The starting design was a 75-residue minibinder against a bacterial HTH cro/C1-type domain-containing protein.

Target sequence: MTVAHKPRLTEELLNRLLATDKIDAYLNEEHIVDHDLTDYLRALLDTHDLKRAAVARESGLNATVVYDIFSGKSRPGRDHAIMLSIGLNCDLRETQRLLRLAGVSELWCKQRRDAIIIWCIEHGFDLAATDDELQRLGERPLLQSK

Starting binder sequence: QFYYSSSSAKTRYLLRRLRKLIYRIERRAERGEPNREDYEELLRVYLKLVNRGFRFNYEDPDYKYMIRFLKEYMQ

Here is the predicted structure of the unmutated complex.
């Protein structure tokens, strides 16, 4: 079982890689291993003291959709992965790792919509508050209507 | 030490959830739409933190309104 670790941001990890004299030291020090999305999601539930039903409520995703993602029956699209990270009470580091493991692009602070989402994550906004900021600033919300 | 153990991590995420709930309660109150379930969850998370031995600094701005909200719920 993978214990949830405090993930590094991509630029932090890159800087450590570029600074190493030997690749072996980097691979060992940073514990570079392959991870499956479903393993990480289950580790987050445990670390964050959450149940899948609470994740569904907080993410705005249908419970069946959440369960299918957790079991590996489906992979989330990017907005669903962001909503899932909100429902899992993730910080930015965890959100970025979740997005990478889901096979979608990380949030990038030079993209207007993404910067708003990053800011909301760092200020602890729930889904409703995040969507309010997105709409106020003219961006498409995470939660699809109806 | 504690920041890397499963126990220390759970305390950190309970605190994050607590702060999220405080903000949600405040936001809904400003809209005139208070929700009793939010207060119930606040109490549950607070008790989990106390039971784990977390000692609140009630002068901390992050927590100073929490006690007011819990008192309102228990009336």
């Amino acid at each position: 079982m993978t214990v949830a670790h405090k993930p590094r941001l991509t630029e932090e990890l890159l800087n450590r890689l570029l600074a190493t004299d030997k690749i072996d030291a980097y691979l060992n020090e940073e514990h570079i291993v392959d991870h499956d999305l479903t393993d990480y999601l289950r580790a987050l539930l445990d670390t964050h003291d959450l149940k899948r039903a609470a994740v569904a409520r907080e993410s705005g995703l249908n419970a069946t959709v959440v369960y299918d993602i957790f079991s590996g029956k489906s992979r989330p699209g990017r907005d669903h992965a962001i909503m899932l990270s909100i429902g899992l009470n993730c910080d930015l580091r965890e959100t970025q790792r979740l997005l990478r493991l889901a096979g979608v692009s990380e949030l990038w602070c030079k993209q207007r919509r993404d910067a708003i989402i990053i800011w909301c994550i760092e200020h602890g906004f729930d889904l409703a508050a995040t969507d309010d900021e997105l709409q106020r600033l003219g961006e498409r919300p995470l939660l699809q209507s109806k | 030490q504690f920041y890397y153990s499963s126990s220390s991590a759970k305390t950190r995420y309970l605190l994050r959830r607590l702060r999220k709930l405080i903000y949600r309660i405040e936001r809904r109150a400003e809209r005139g739409e208070p929700n009793r379930e939010d207060y119930e969850e606040l109490l549950r998370v607070y008790l989990k933190l106390v039971n784990r031995g977390f000692r609140f600094n009630y002068e901390d701005p992050d927590y100073k309104y929490m006690i007011r909200f819990l008192k309102e719920y228990m009336q």

The binder lay with its first helix across the target. At one end, Tyr13 packed against target Thr47, His48 and Glu94. In the middle, Arg16 hydrogen-bonded to the backbone of target Asn89, Cys90 and Ile121, while Lys20 and Tyr23 rested on the target's Gly124–Phe125 loop. Farther along, Arg24 formed salt bridges with target Glu58 and Asp126, and Arg27 and Arg31 with target Asp132. From the second helix, Lys48 paired with target Asp49.

All structures were generated by a model, and the effects on binding were predicted from those structures, not measured. Each candidate was made from, and compared with, the baseline, meaning the best design up to that point. Residues belong to the binder unless assigned to the target.

## Candidate 1

With K10Q and R16K, predicted binding was much weaker, and the model could not place the binder reliably. Lys10 had only grazed target Asp46 and Thr47, whereas Arg16 had bonded to the target backbone. Lysine's single amine may be a poor substitute for the broad guanidinium group, though the mutations were not separated.

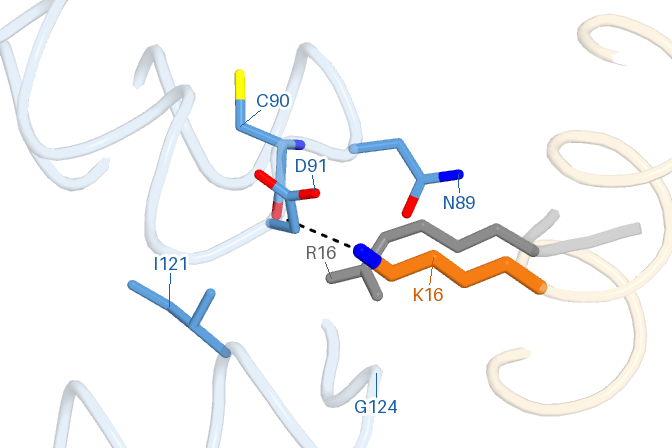
R16K near target Asn89, Cys90 and Ile121, with the old side chain gray, the new one orange and target residues blue, as in the other close-ups. Here and below, any dashes link polar atoms that lie close in one sampled model; some don't hold up in repeat predictions, and the text doesn't count them.

## Candidate 2

K20I and Y23N made the binder more likely to bind, by the model, and became part of the baseline. Ile20 kept the packing on target Gly124, although both position 20 and Arg16 lost a hydrogen bond to target Asn89. Asn23 traded tyrosine's packing on target Phe125 and Ala129 for hydrogen bonds to the backbone of target His123 and Gly124. A short amide plausibly suited this exposed loop.

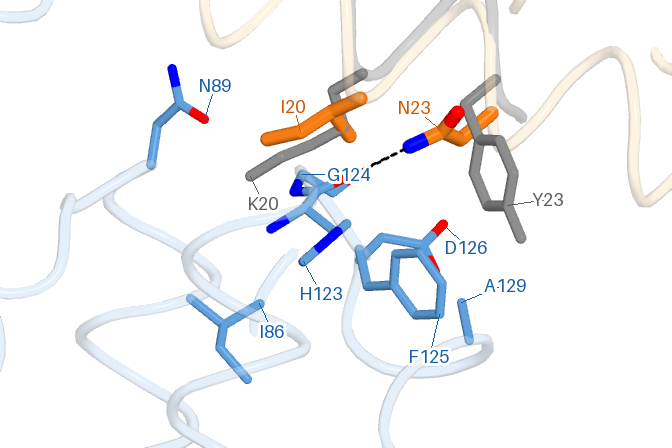
K20I and Y23N beside target Asn89 and the His123–Asp126 segment.

## Candidate 3

Combining R19F with R31H weakened predicted binding sharply. Phe19 packed on target His123 and Gly124 as arginine had, but Asn23 lost its bond to the latter's backbone. His31 gave up the salt bridge to target Asp132. Either loss could have contributed, and the baseline stood.

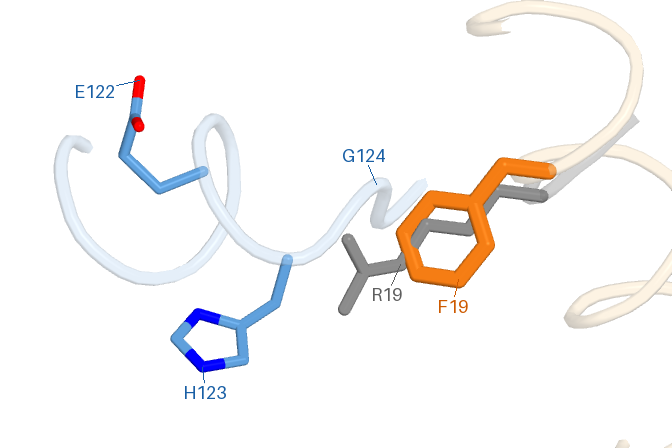
R19F beside target Glu122, His123 and Gly124.

## Candidate 4

The candidate carrying Y4V and N23D was less likely to bind, by the model. Val4, in a loop, lost the packing on target Lys6, and Asp23 held no lasting contact. The binder shifted, moving Tyr13 from target Thr47 and Glu94 toward target Asn89. Aspartate cannot donate hydrogen bonds to backbone carbonyls as asparagine can, which may explain its detachment.

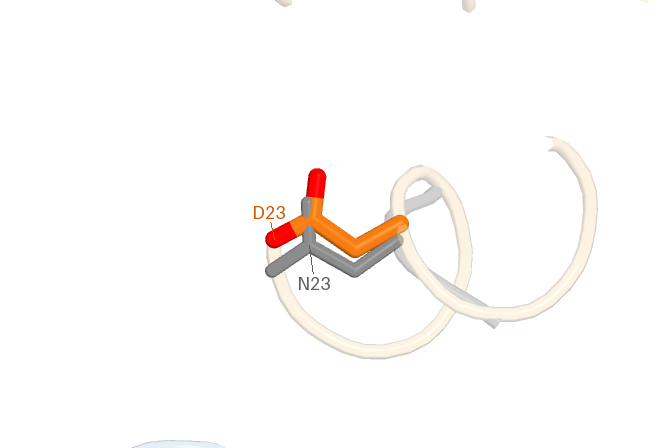
N23D, with the old binder overlaid on the new pose and no target residue near enough to draw.

## Candidate 5

Y13K with I20N gave far weaker predicted binding and no dependable binding mode. Tyr13 had packed on target Thr47, His48 and Glu94, hydrogen-bonding to the latter two, and Ile20 had covered target Gly124. Replacing both with more polar side chains may have removed too much nonpolar contact.

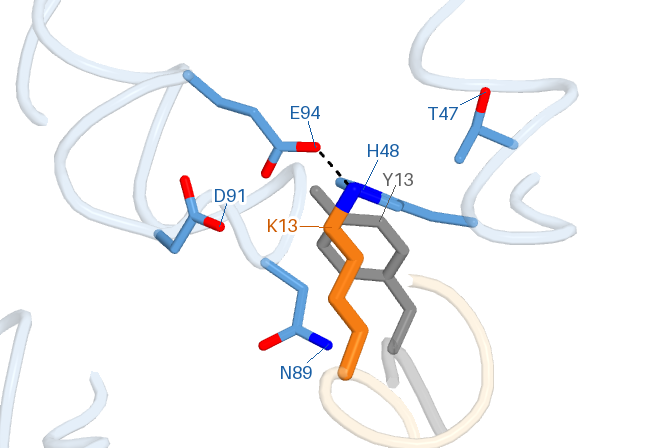
Y13K near target Thr47, His48 and Glu94.

## Candidate 6

Predicted binding was stronger with Y13A and R31H, and this candidate became the baseline. Ala13 retained only the packing on target His48, His31 lost the bridge to target Asp132, and Arg16 gained packing on target Asp91. These mostly lost contacts did not explain the gain, though a smaller residue 13 may have let the helix settle better. The result also cast suspicion on R19F in candidate 3, which had shared R31H.

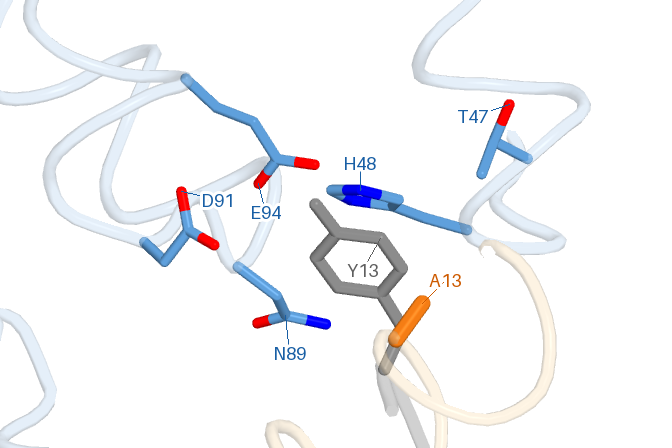
Y13A near target Thr47, His48 and Glu94.

## Candidate 7

A9L and R27E left the binder much less likely to bind, by the model, with its position unresolved. Ala9 had just brushed target Thr47, while Arg27 had packed on target Ala129 and paired with target Asp132. Glutamate would be expected to repel that aspartate, although the larger Leu9 could also have interfered.

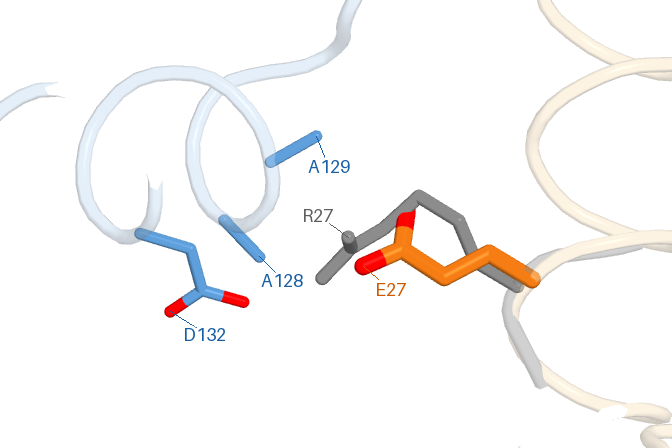
R27E near target Ala128, Ala129 and Asp132, with the variant overlaid on the earlier design's pose.

## Candidate 8

F2H and R19Q left predicted binding essentially unchanged and were not kept. Neither residue at loop position 2 held a contact. Gln19 stayed on target Gly124 and added a hydrogen bond to the backbone of target Glu122. Lys10 gained a bridge to target Asp46 and Ala13 packed on target Thr47, but Arg16 lost packing on target Cys90 and Asp91, perhaps offsetting these gains.

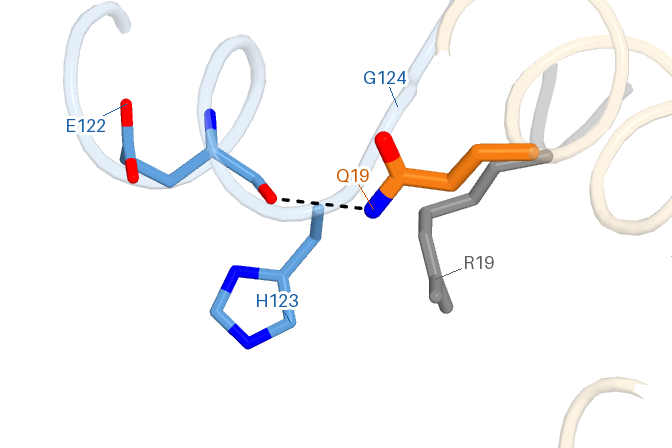
R19Q beside target Glu122, His123 and Gly124.

## Candidate 9

For R16L with K48N, predicted binding fell steeply. Leu16 packed on target Asn89, Cys90 and Asp91 but could not reproduce arginine's hydrogen bonds to the backbone. Asn48 lost the bridge to target Asp49, and the binder moved. Nonpolar packing apparently did not compensate for the missing polar contacts.

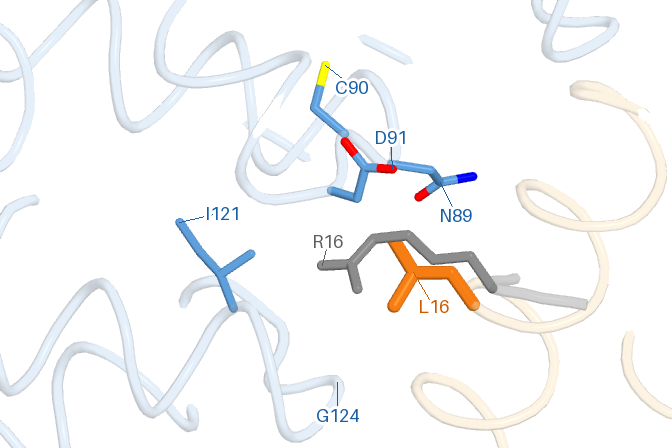
R16L near target Asn89, Cys90, Asp91 and Ile121.

## Candidate 10

The pair R16I and R19K was far less likely to bind, by the model. Ile16 packed on target Asn89 and Asp91 without hydrogen bonding, and the binder shifted, even though Lys19 added packing on target His123 and a bond to the backbone of target Glu122. Every replacement of Arg16 had now accompanied a large decline, suggesting that this site needed arginine's reach and hydrogen-bond donors.

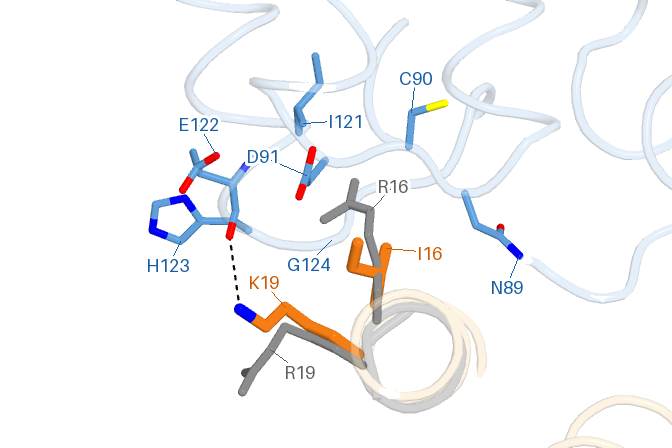
R16I and R19K beside target Asn89–Asp91 and Ile121–Gly124.

## Candidate 11

R12Q together with R24K produced much weaker predicted binding. Position 12 went from no stable contact to grazing target Lys6. Lys24 kept the bridge to target Glu58 but lost target Asp126. As the binder shifted, Lys10 gained a bridge to target Asp46, while Arg17 let go of target Glu58 and Asn89. Positive charge alone seemed insufficient at position 24, where arginine had spanned both acids.

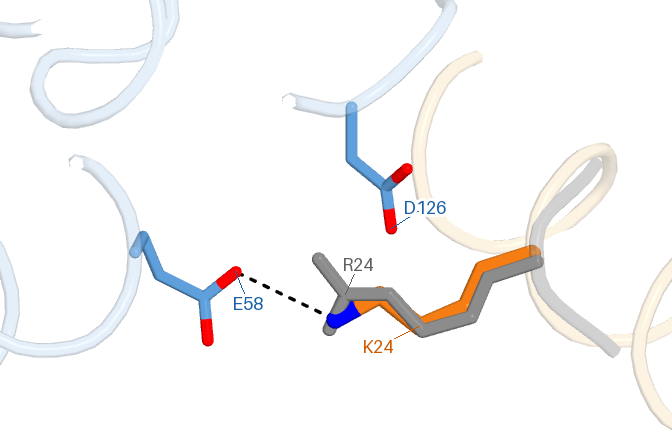
R24K with target Glu58 and Asp126.

## Candidate 12

With K10R and R17Y, the binder was less likely to bind, by the model. Arg10 exchanged packing on target Thr47 for a salt bridge and a backbone hydrogen bond with target Asp46. Tyr17, however, lost arginine's bridge to target Glu58 and hydrogen bond to target Asn89, which it now only skimmed. Those losses may have outweighed the new contacts.

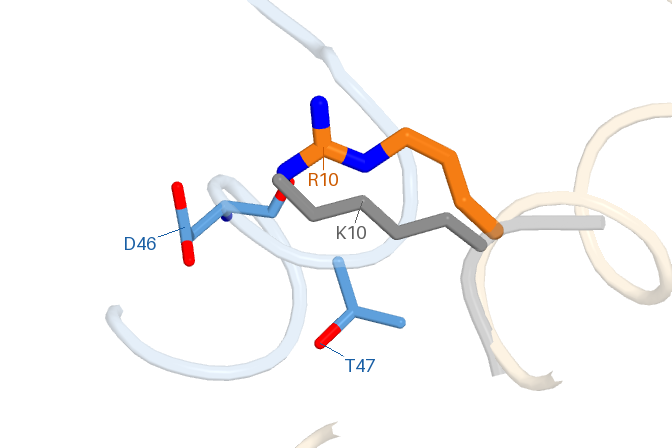
K10R beside target Asp46 and Thr47.

## Candidate 13

L14Y and R19Q strengthened predicted binding and were carried into the baseline. Leu14 had made no lasting contact, whereas Tyr14 packed on target Asp49 and hydrogen-bonded to it. Gln19 remained on target Gly124, and Lys10 gained a bond to the backbone of target Asp46. Because R19Q had appeared in the neutral candidate 8, the tyrosine's ring and hydroxyl were the likelier source of the gain.

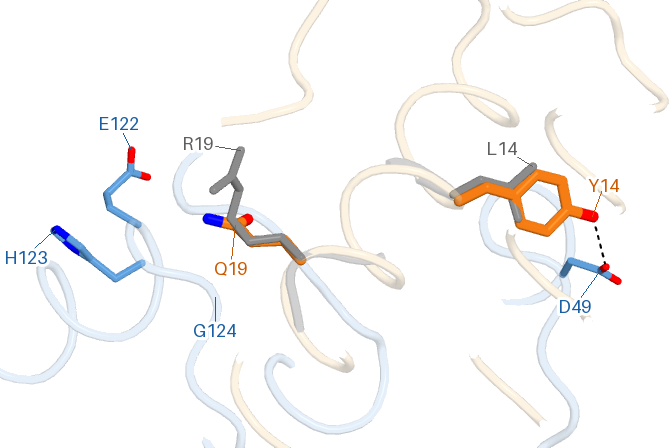
L14Y and R19Q with target Asp49 and Glu122–Gly124.

## Candidate 14

Predicted binding was weaker after S8G and L49A. Neither loop position 8 nor position 49 in the second helix held a target contact before or after. Arg17 nevertheless left target Glu58 and Asn89 for the backbone of target Asp49, an aspartate that Arg52 also engaged. A looser loop or reduced internal packing might have caused this rearrangement.

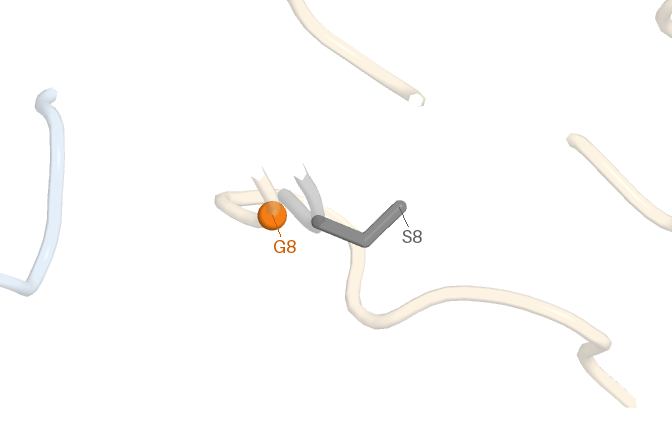
S8G, with no target residue near enough to draw.

## Candidate 15

A9R and K10R made binding less likely, by the model. Arg9, like alanine, only brushed target Thr47. Arg10 kept the bond to the backbone of target Asp46, added another to that of target Thr47, and formed a salt bridge with the aspartate. The contacts did not account for the decline, but both candidates containing Arg10 had fallen below their baselines.

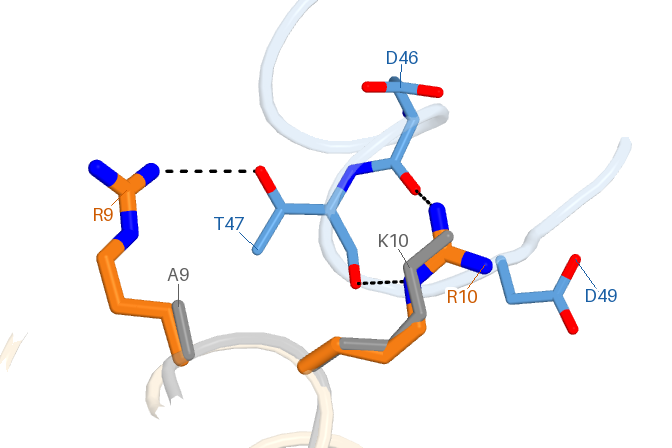
A9R and K10R near target Asp46, Thr47 and Asp49.

## Candidate 16

F2H with the reversion H31R made no appreciable difference to predicted binding, so the baseline was retained. His2 lightly touched the target's own His31. The binder's restored Arg31 did not recover its bridge to target Asp132, consistent with that pairing being dispensable.

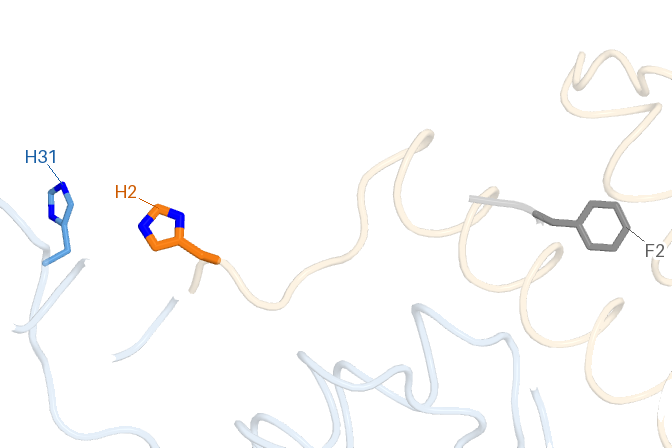
F2H near target His31, with the old binder overlaid on the new pose.

## Candidate 17

The mutations A13F and R17K weakened predicted binding greatly. Phe13 extended its packing from target His48 to target Thr47 and Glu94, while Lys10 lost its bond to the backbone of target Asp46. Lys17 lost the bridge to target Glu58 and the bond to target Asn89. Both renewed bulk at position 13 and the loss of Arg17 were plausible causes.

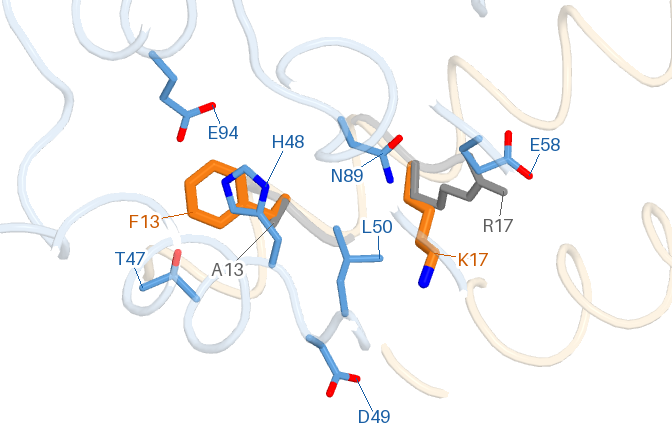
A13F and R17K among target Thr47–Leu50, Glu58, Asn89 and Glu94.

## Candidate 18

Carrying R24Q and R27M, the binder was much less likely to bind, by the model, and found no reliable position. The arginines had paired with target Glu58, Asp126 and Asp132. Neutral glutamine and methionine cannot form salt bridges, so this acidic patch probably lacked the partners it needed.

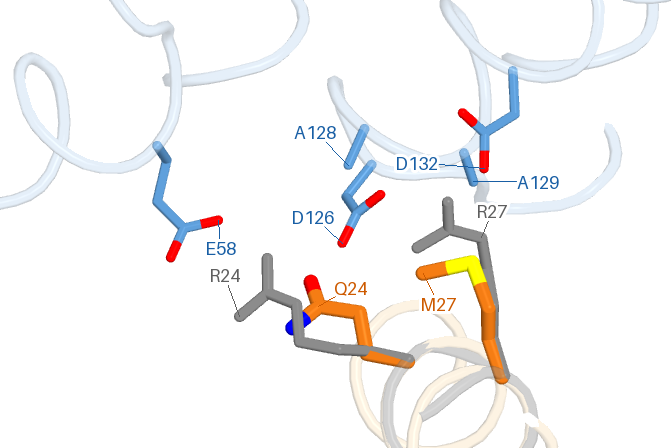
R24Q and R27M near target Glu58, Asp126 and Asp132, with the variant overlaid on the earlier design's pose.

## Candidate 19

I20L and K48G yielded weaker predicted binding. Leu20 packed on target Asp126 instead of target Asn89 and Gly124, and Gly48 lost the bridge to target Asp49. Nearby, Arg16 lost packing on target Ile121, Arg17 its bond to target Asn89, and Gln19 its contact with target Gly124. Leucine's different branching may have unsettled the center of the interface, although glycine could also have loosened the second helix.

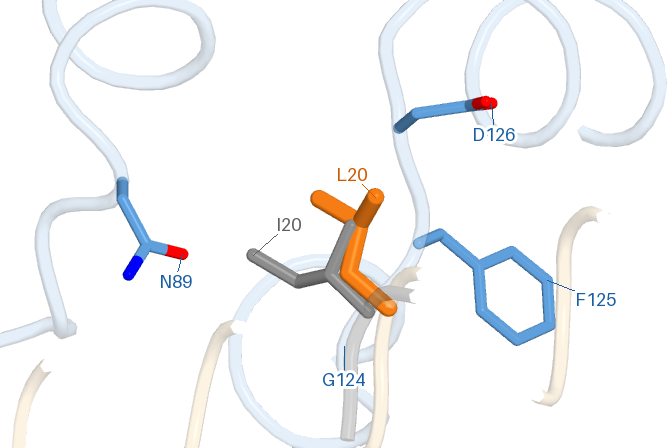
I20L beside target Asn89, Gly124, Phe125 and Asp126.

## The resulting design

Candidate 13 was the best design overall, carrying Y13A, L14Y, R19Q, K20I, Y23N and R31H. Its interface was modelled with confidence, and its predicted binding was much stronger than that of the starting design.

Final binder sequence: QFYYSSSSAKTRAYLRRLQILINRIERRAEHGEPNREDYEELLRVYLKLVNRGFRFNYEDPDYKYMIRFLKEYMQ

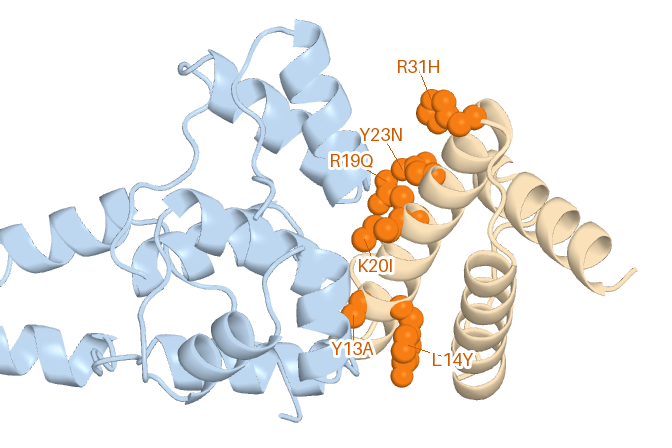
The whole final complex, with the target pale blue, the binder pale orange and side chains that differ from the start as orange spheres.

Because mutations came in pairs, preferences at single positions remain inferences. The predictions favor a helix that presents arginine at position 16 to the backbone of target Asn89, Cys90 and Ile121, at 17 to target Glu58 and Asn89, at 24 to target Glu58 and Asp126, and at 27 to target Asp132. Against the target's Gly124 loop, they favor the branched, nonpolar Ile20 and the hydrogen-bond donor Asn23, with glutamine tolerated at 19. Around target Asp46–Asp49, they favor Lys10, a small residue at 13, a hydrogen-bonding aromatic at 14 and the positive charge of Lys48.

The predictions argue against replacing the four central arginines, even with lysine, and against acidic residues at 23 or 27, phenylalanine at 13 or 19, and larger side chains at 9 or 10. They also counsel caution in trimming positions 8 and 49, which lie outside the interface. Added contacts alone did not reliably strengthen predicted binding, and the favored designs kept the central arginines engaged with the target's backbone and acidic side chains.